# Side-chain swaps in a minibinder against FlgC

The target was the flagellar basal body rod protein FlgC from Buchnera aphidicola.

Target sequence: MSLMNILKICESSLKVESEKIRIHTNNLSNSESIEFKNGKYYPYTAKMAILESCKNNENIYEGVKIKKIVNIKDPYKKVYNPSHPLSDSNGYLKLPNVNFLNETLKCLEAHRRYEANLEILKATKNIIMKTLSISD

Starting binder sequence: MEPLIKFFQIMLRIVRSQLEAQGTPGVDEIMKRAEEKFEEAKEAAKANGANMSILIDGAAEIVAELSKKINQ

In silico complex, binder last:
């Protein structure tokens, strides 16, 4: 494992964790959002990231990337609220299927991983700079 | 950068609403304690060079405590 490979892994991880922070922040911020599109009301659909590994020509691991961002399975929940203007004839309202505690924990985990990768990246860059100075 | 603080404030507002809907006793006191702990985590992070790990750890502790109240 070379120092340059460590940089690649850390940089790829920083990008992935930054995107996960954005995804879970958006899920939380939109946990009760309903938009009007094309003459219909649509509850916000929570998203999740699907990841895949990155490897070089020799099948050596070089990091991670987001393969795609998808809607969660079962993106809506029904809540009884007959006084709401958008409730159906039975009094049920479709809301985003967002568990706000889980979204918060996922966001905090992503922040934690971001900070850890940032520290490794800084330490690795310092080692590289010292190595170049010694070899002059 | 304050995006974690704003995110956490949104989460606290949602937790208050959920506890009120459940009829949990002492919601004001529960939320007051959570807000105080978050202010302490913010001040401790600032006193240590805007240390994000201090803020994240404090926020995670608060979430764990509030999760217990919601699941009671």
């Amino acid at each position: 494992m070379s120092l340059m490979n460590i940089l690649k892994i850390c940089e790829s991880s920083l990008k992935v964790e930054s995107e996960k922070i954005r995804i879970h922040t958006n899920n939380l911020s939109n946990s009760e959002s309903i938009e009007f599109k094309n003459g219909k009301y649509y509850p916000y659909t929570a998203k999740m990231a699907i990841l895949e590994s990155c490897k070089n020509n020799e099948n050596i691991y070089e990091g991670v990337k987001i393969k795609k961002i998808v809607n969660i399975k079962d993106p809506y929940k029904k809540v009884y609220n007959p006084s709401h203007p958008l409730s159906d004839s039975n009094g049920y309202l479709k809301l985003p299927n967002v568990n706000f505690l889980n979204e918060t924990l996922k966001c905090l985990e992503a922040h934690r991983r971001y900070e850890a990768n940032l520290e490794i990246l800084k330490a690795t860059k310092n080692i590289i700079m010292k190595t170049l100075s010694i070899s002059d | 950068m304050e995006p974690l603080i704003k995110f956490f404030q949104i989460m606290l507002r949602i937790v208050r609403s959920q506890l009120e809907a459940q009829g949990t006793p002492g919601v004001d006191e529960i939320m007051k304690r959570a807000e105080e702990k978050f202010e302490e985590a913010k001040e401790a992070a600032k006193a240590n060079g805007a240390n994000m790990s201090i803020l994240i750890d404090g926020a995670a502790e608060i979430v764990a405590e509030l999760s217990k109240k919601i699941n009671q």

Every structure and every verdict on binding here came from computational prediction, not from measurement.

## Helices 1 and 3 around the target's Phe100

The first candidate put phenylalanine in place of Met11, in helix 1 of the binder. The starting design could not be placed reliably on FlgC, so the methionine had no contacts to describe. The swap was predicted to be very helpful, and this candidate became the incumbent, the design on which further swaps were made. Phe11 lay against the target's Phe100, Leu101 and Thr104. A rigid, nonpolar ring probably anchored the helix on this patch better than a flexible methionine could.

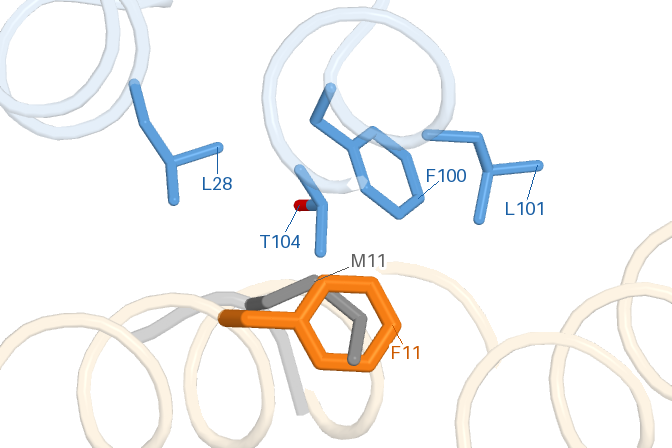
Phenylalanine (orange) is shown in place of Met11 (gray), with the target's Leu28, Phe100, Leu101 and Thr104 in blue. The close-ups each come from a single predicted structure, whose polar contacts are dashed; some don't hold up in repeat predictions, and the text doesn't count them.

In helix 3, methionine was tried in place of Ile70, which rested on the target's Phe100. This was predicted to be harmful, and the isoleucine stayed. Met70 reached the same ring, so the contacts alone did not explain the loss; the greater flexibility of methionine may have played a part.

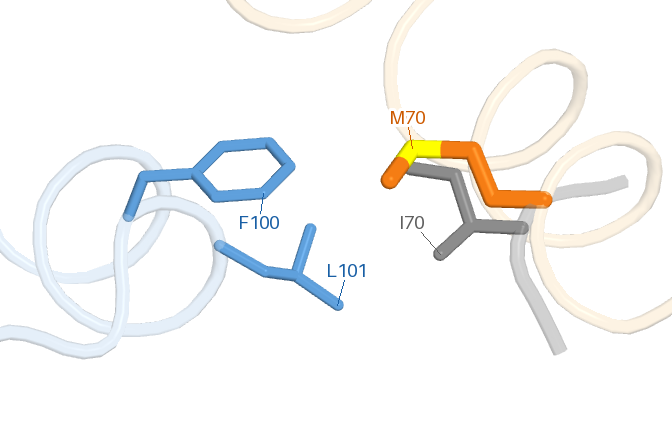
Methionine in place of Ile70 is shown with the target's Phe100 and Leu101.

The binder's Gln18, in helix 1, also touched the target's Phe100. Isoleucine in place of Gln18 was predicted to be very harmful and was dropped. The binder no longer had a well-defined position on FlgC. Isoleucine branches at its beta carbon, next to the backbone, and lacks a polar tip, and either feature may have suited this helical site poorly.

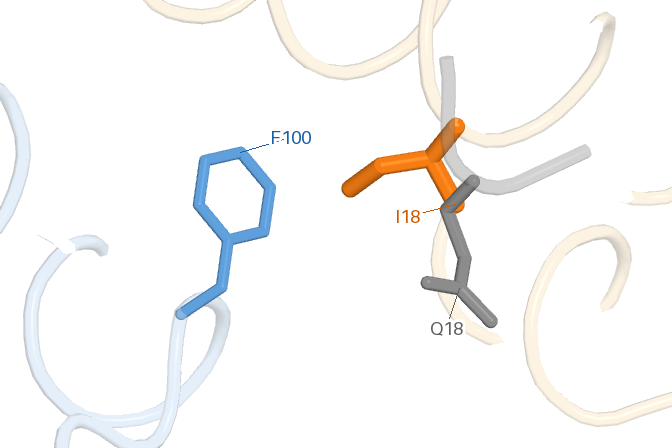
Isoleucine in place of Gln18 appears beside the target's Phe100.

## The binder's loop and the contact with the target's Arg112

The next candidate carried asparagine in place of Gly26, a loop residue with no lasting contact with FlgC. The swap was predicted to be harmless, but it offered no gain and was not kept. Asn26 made no stable contact either. Asparagine can adopt some of the backbone shapes that glycine favors, which may be why the loop accepted it.

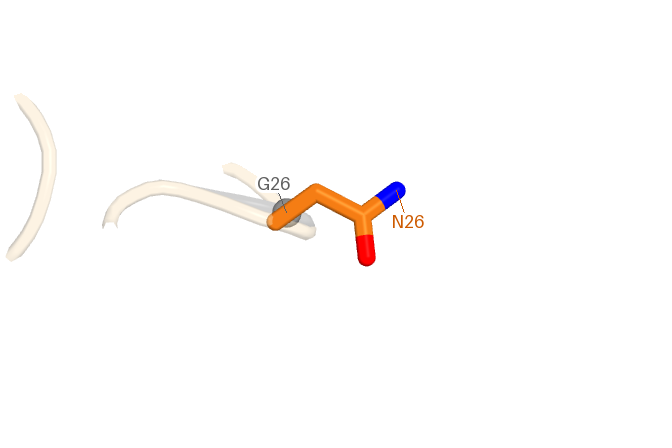
Asparagine in place of Gly26 is shown, with no target residue near enough to draw.

Leucine then went in place of Asp57, a helix 3 residue that formed a salt bridge with the target's Arg112. Predicted to be very harmful, this swap was set aside. Leu57 found no steady partner, and over in helix 1 the binder's Phe7 lost its contact with the target's Leu108. The charge pair may therefore have helped to seat the binder as a whole.

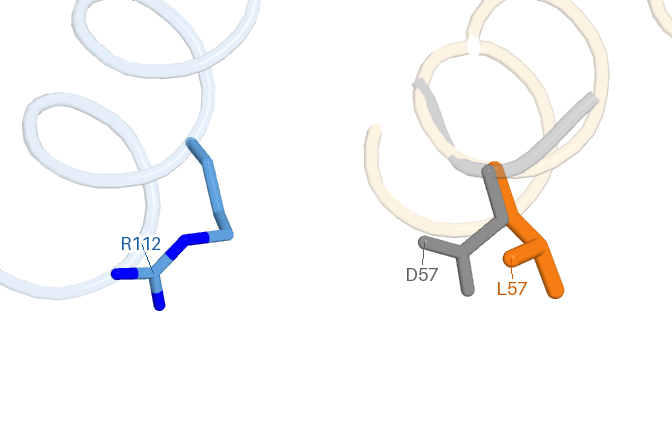
Leucine in place of Asp57 is drawn with the target's Arg112.

## The hydrophobic face and its edge

Another candidate had glutamate in place of Gln18, the helix 1 neighbor of the target's Phe100. It was predicted to be harmless, and the incumbent stood. Glu18 still leaned on Phe100. Glutamate has nearly the shape of glutamine, which suggested that a long side chain with a polar end mattered more here than its charge.

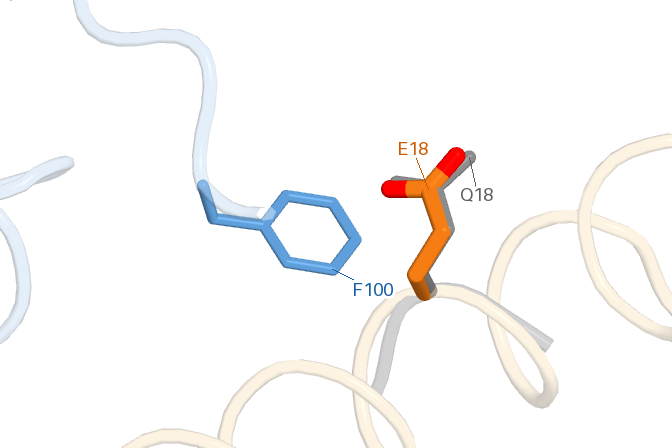
Glutamate in place of Gln18 is shown next to the target's Phe100.

Glutamate was also tried in place of Val63, which met the target's Leu105 from helix 3. This swap was predicted to be very harmful, so valine was retained. No dependable bound arrangement emerged. The likely cause was a charge pushed against a nonpolar surface, where it would shed water without gaining a partner.

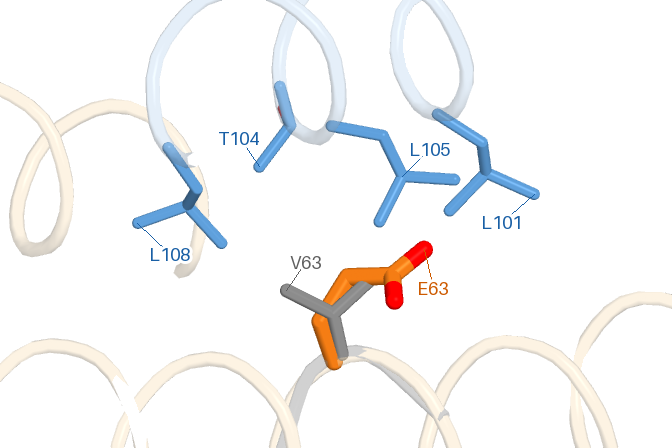
Glutamate in place of Val63 is overlaid on the incumbent's pose, with the target's Leu101, Thr104, Leu105 and Leu108.

Valine in place of Gln18 again altered the helix 1 contact with the target's Phe100. It was predicted to be very harmful and went no further. As with isoleucine, the binder's placement became uncertain. Both nonpolar, beta-branched residues had fared badly where glutamine and glutamate were accepted, although the effects of branching, reach and polarity could not be separated.

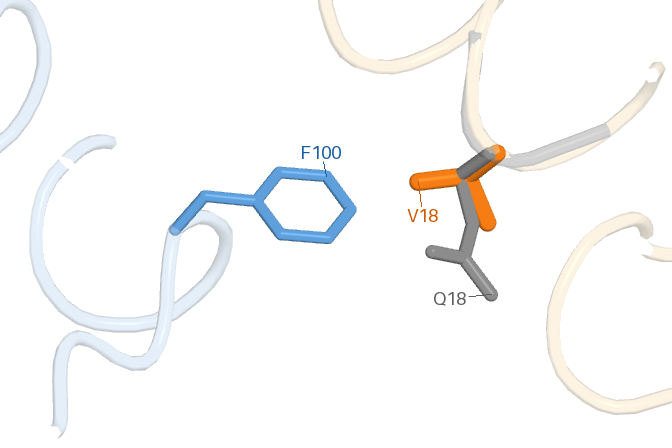
Valine in place of Gln18 is drawn with the target's Phe100.

One candidate combined two helix 1 swaps, arginine in place of Phe7 and leucine in place of Phe11. On the target, the ring at position 7 had touched Thr25, Leu28, Thr104, Cys107 and Leu108, while the ring at 11 had touched Phe100, Leu101 and Thr104. The pair was predicted to be very harmful, and neither swap was kept. The complex could not be modelled with confidence. A charge in a largely nonpolar pocket and the loss of the ring at 11 were both plausible causes, but neither was tested alone.

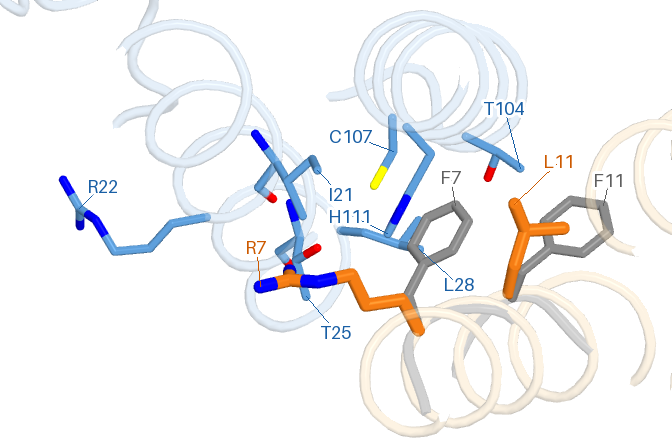
The candidate with arginine in place of Phe7 and leucine in place of Phe11 is overlaid on the incumbent's pose, with the target's Ile21, Arg22, Thr25, Leu28, Thr104, Cys107 and His111.

## Other surfaces of helices 1 and 2

Valine in place of Ile5 shortened a helix 1 side chain that had no consistent contact with FlgC. The change was predicted to be harmless and was not carried forward. Val5 also stayed clear of the target, so the missing methyl group probably mattered little to the interface.

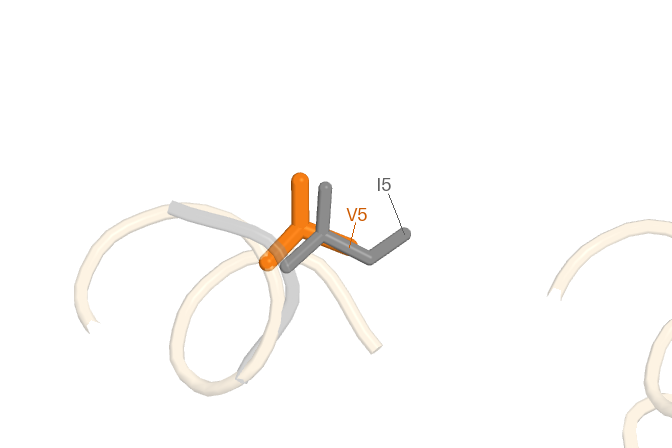
Valine in place of Ile5 is shown, with no target residue within drawing range.

In helix 2, lysine went in place of Arg33, which likewise had no regular partner on FlgC. This too was predicted to be harmless, leaving the incumbent unchanged. Lys33 picked up no stable contact, and because it kept the positive charge it presumably served the binder much as arginine had.

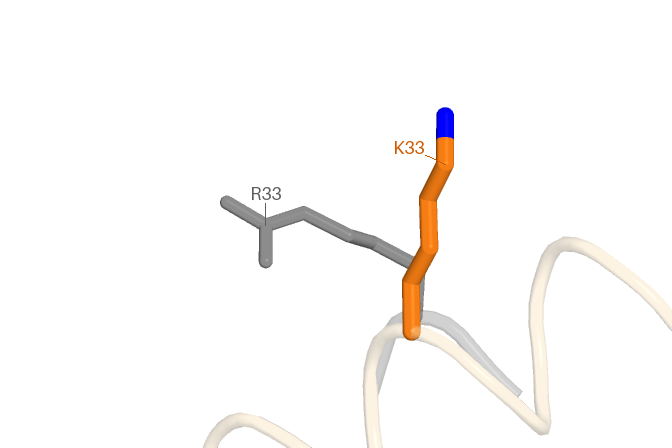
Lysine in place of Arg33 appears without any nearby target residue.

## Along the contact face of helix 1

Tyrosine in place of Phe11 added a hydroxyl to the ring that lay against the target's Phe100, Leu101 and Thr104. The swap was predicted to be very harmful, and phenylalanine stayed. The binder lost its defined position on FlgC. An aromatic ring was apparently not enough: the hydroxyl may have lacked either room or a hydrogen-bond partner.

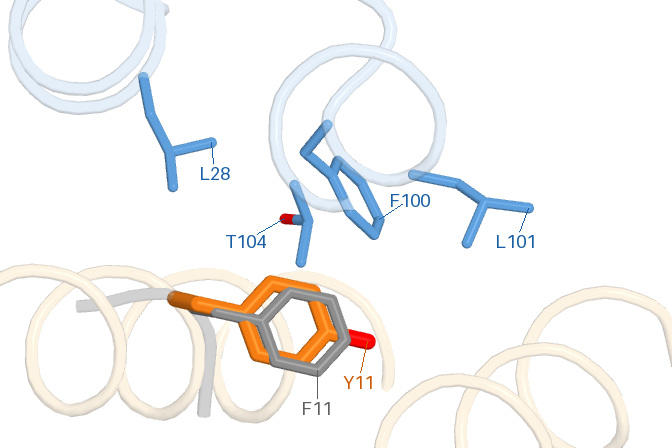
Tyrosine in place of Phe11 is shown among the target's Leu28, Phe100, Leu101 and Thr104.

Near the start of the helix, isoleucine was tried in place of Leu4, which touched the target's His111. It was predicted to be harmful and was discarded. Ile4 kept that contact and also reached the target's Leu108, so the contacts did not account for the result. Moving the branch closer to the backbone may have strained the helix or its fit.

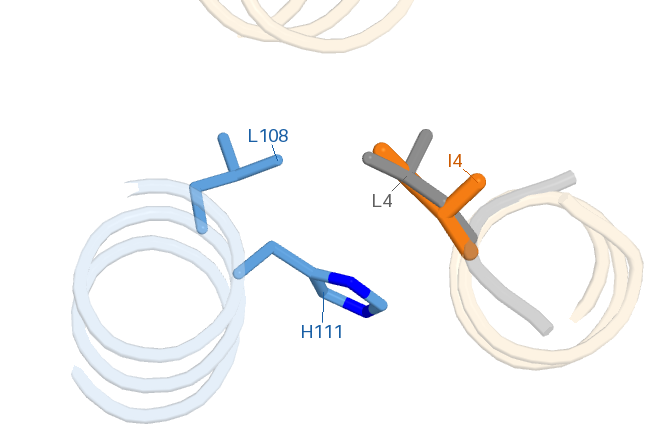
Isoleucine in place of Leu4 is drawn with the target's Leu108 and His111.

The binder's Ile14 lay against the target's Leu28 and Phe100. Tyrosine in place of Ile14 was predicted to be harmless, and it did not displace the incumbent. Tyr14 held both contacts, touched the target's Glu32 and formed a hydrogen bond with its Ser31. The site seemed to have room for a ring, but a hydrogen bond that must compete with water may add little.

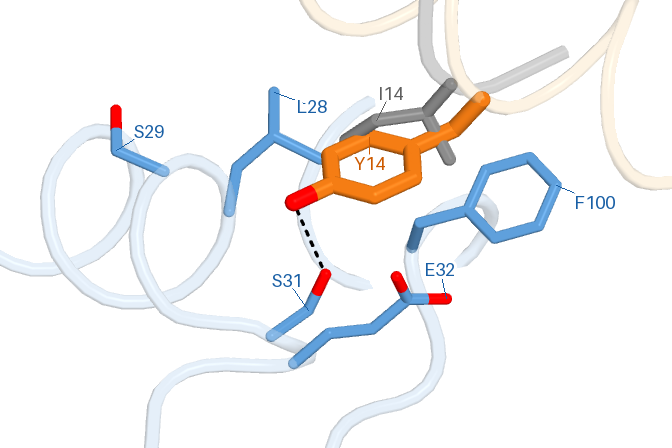
Tyrosine in place of Ile14 is shown with the target's Leu28, Ser29, Ser31, Glu32 and Phe100.

Glutamine in place of Phe11 presented an amide to the target's Phe100, Leu101 and Thr104. This candidate was not kept, as the swap was predicted to be very harmful. It yielded no trustworthy model of the complex. With methionine, tyrosine and glutamine all far behind phenylalanine, the site appeared to need a side chain that was both aromatic and wholly nonpolar.

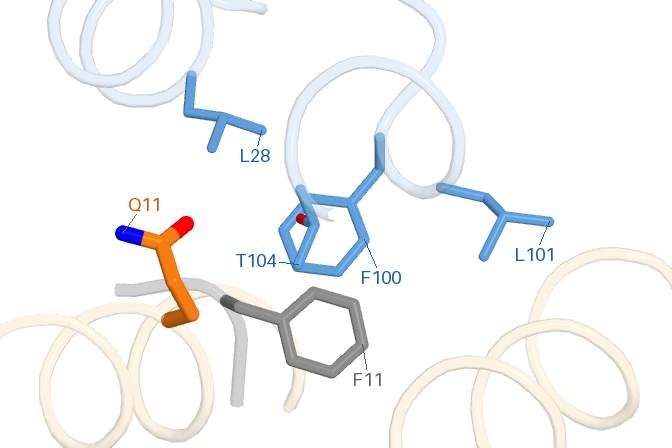
Glutamine in place of Phe11 appears with the target's Leu28, Phe100, Leu101 and Thr104.

## Around the target's Leu28, Leu108 and Arg112

In helix 3, glutamate went in place of Ala60, which only grazed the target's Leu108 and Arg112. The swap was predicted to be helpful, and the candidate became the incumbent. Glu60 lay along Leu108 and formed a salt bridge with Arg112. Its methylene groups probably suited the leucine while its charged end found a partner, something glutamate at binder position 63 had presumably lacked.

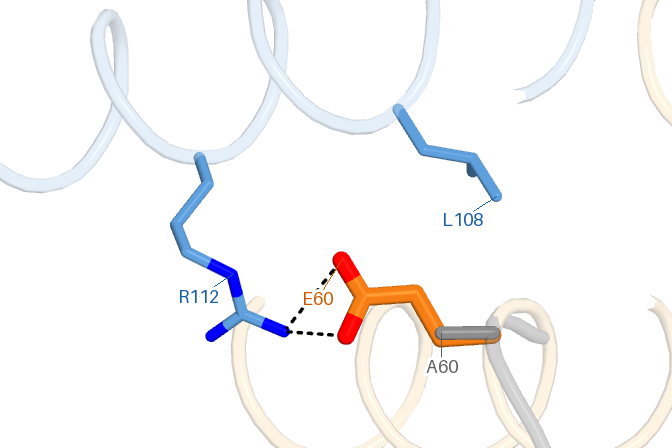
Glutamate in place of Ala60 is shown with the target's Leu108 and Arg112.

Methionine in place of Phe7 came together with alanine in place of Val15, both in helix 1. Phe7 had sat among the target's Thr25, Leu28, Thr104, Cys107 and Leu108, whereas Val15 had just brushed its Phe100. Together the swaps were predicted to be helpful, and both passed into the incumbent. Met7 kept all of the ring's partners, Ala15 settled against Phe100, and the binder's Phe8 gained a contact with the target's Thr104. Less bulk may have let helix 1 sit closer to FlgC, but neither swap could be credited alone.

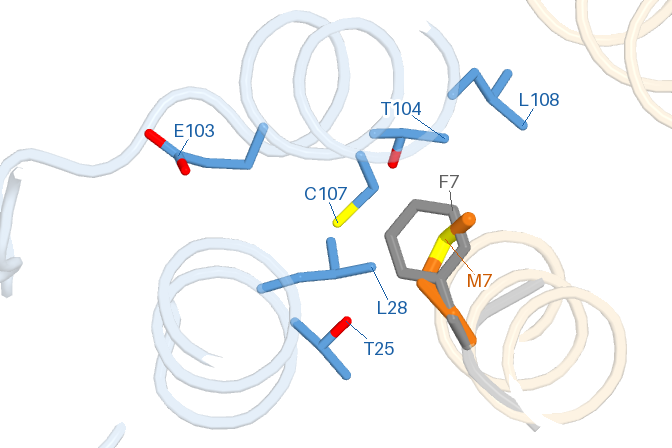
Methionine in place of Phe7 is drawn with the target's Thr25, Leu28, Glu103, Thr104, Cys107 and Leu108.

Leucine in place of Ile14 reshaped the side chain touching the target's Leu28 and Phe100. Predicted to be harmless, it was not adopted. Leu14 met the same residues, and together with the tyrosine result this suggested a site tolerant of differently shaped hydrophobic groups.

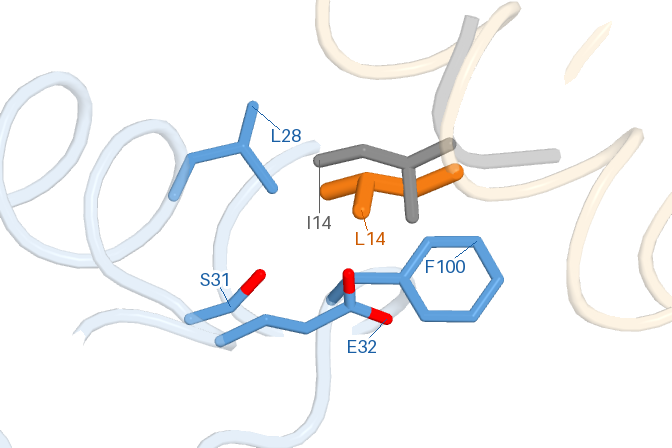
Leucine in place of Ile14 appears with the target's Leu28, Ser31, Glu32 and Phe100.

Valine was tried in place of Ile56, a helix 3 residue resting on the target's His111 and Arg112. The swap was predicted to be harmless, and the incumbent remained. Val56 kept Arg112 and traded His111 for the target's Leu108, while the binder's Met52 took up the contact with His111. That rearrangement may have offset the smaller side chain.

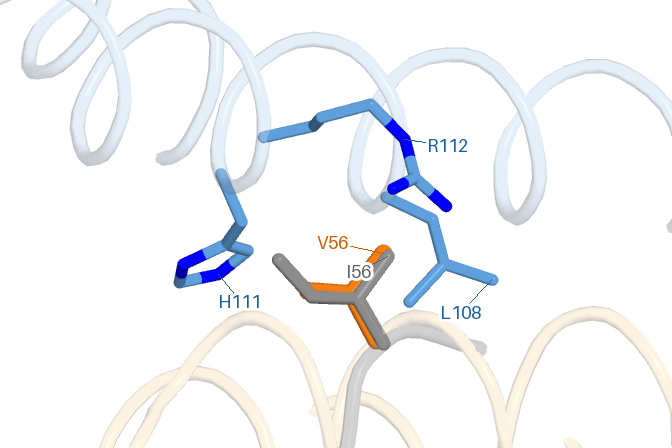
Valine in place of Ile56 is shown with the target's Leu108, His111 and Arg112.

## The interface as a whole

The best design of the series carried methionine in place of Phe7, phenylalanine in place of Met11, alanine in place of Val15 and glutamate in place of Ala60. Its interface was modelled with confidence, and its predicted binding was far better than that of the starting design.

Best binder sequence: MEPLIKMFQIFLRIARSQLEAQGTPGVDEIMKRAEEKFEEAKEAAKANGANMSILIDGAEEIVAELSKKINQ

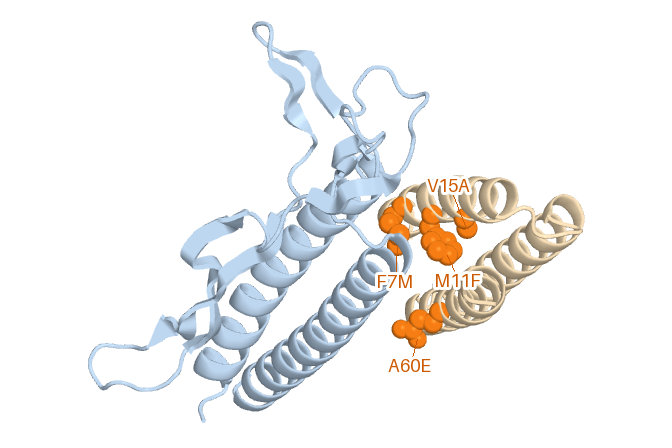
The whole complex is shown with FlgC in pale blue, the binder in pale orange and the side chains that differ from the start as orange spheres.

The predictions favored a largely nonpolar face built from the binder's helices 1 and 3. Its clearest requirement was phenylalanine at position 11, against the target's Phe100, Leu101 and Thr104. Methionine at 7, spanning the target's Leu28 and Leu108, was favored in combination with alanine at 15. Leucine was preferred to isoleucine at 4 and isoleucine to methionine at 70, while valine at 63 covered the target's Leu105. Beside this face, the predictions favored acidic side chains at binder positions 57 and 60, both paired with the target's Arg112, and glutamine or glutamate at 18.

The predictions argued against a polar group or a flexible chain at binder position 11, a nonpolar beta-branched residue at 18, a negative charge at 63 and loss of the salt bridge at 57. Positions 14 and 56 accepted the other hydrophobic side chains tried, and positions 5, 26 and 33, outside the interface, took modest swaps with little predicted effect.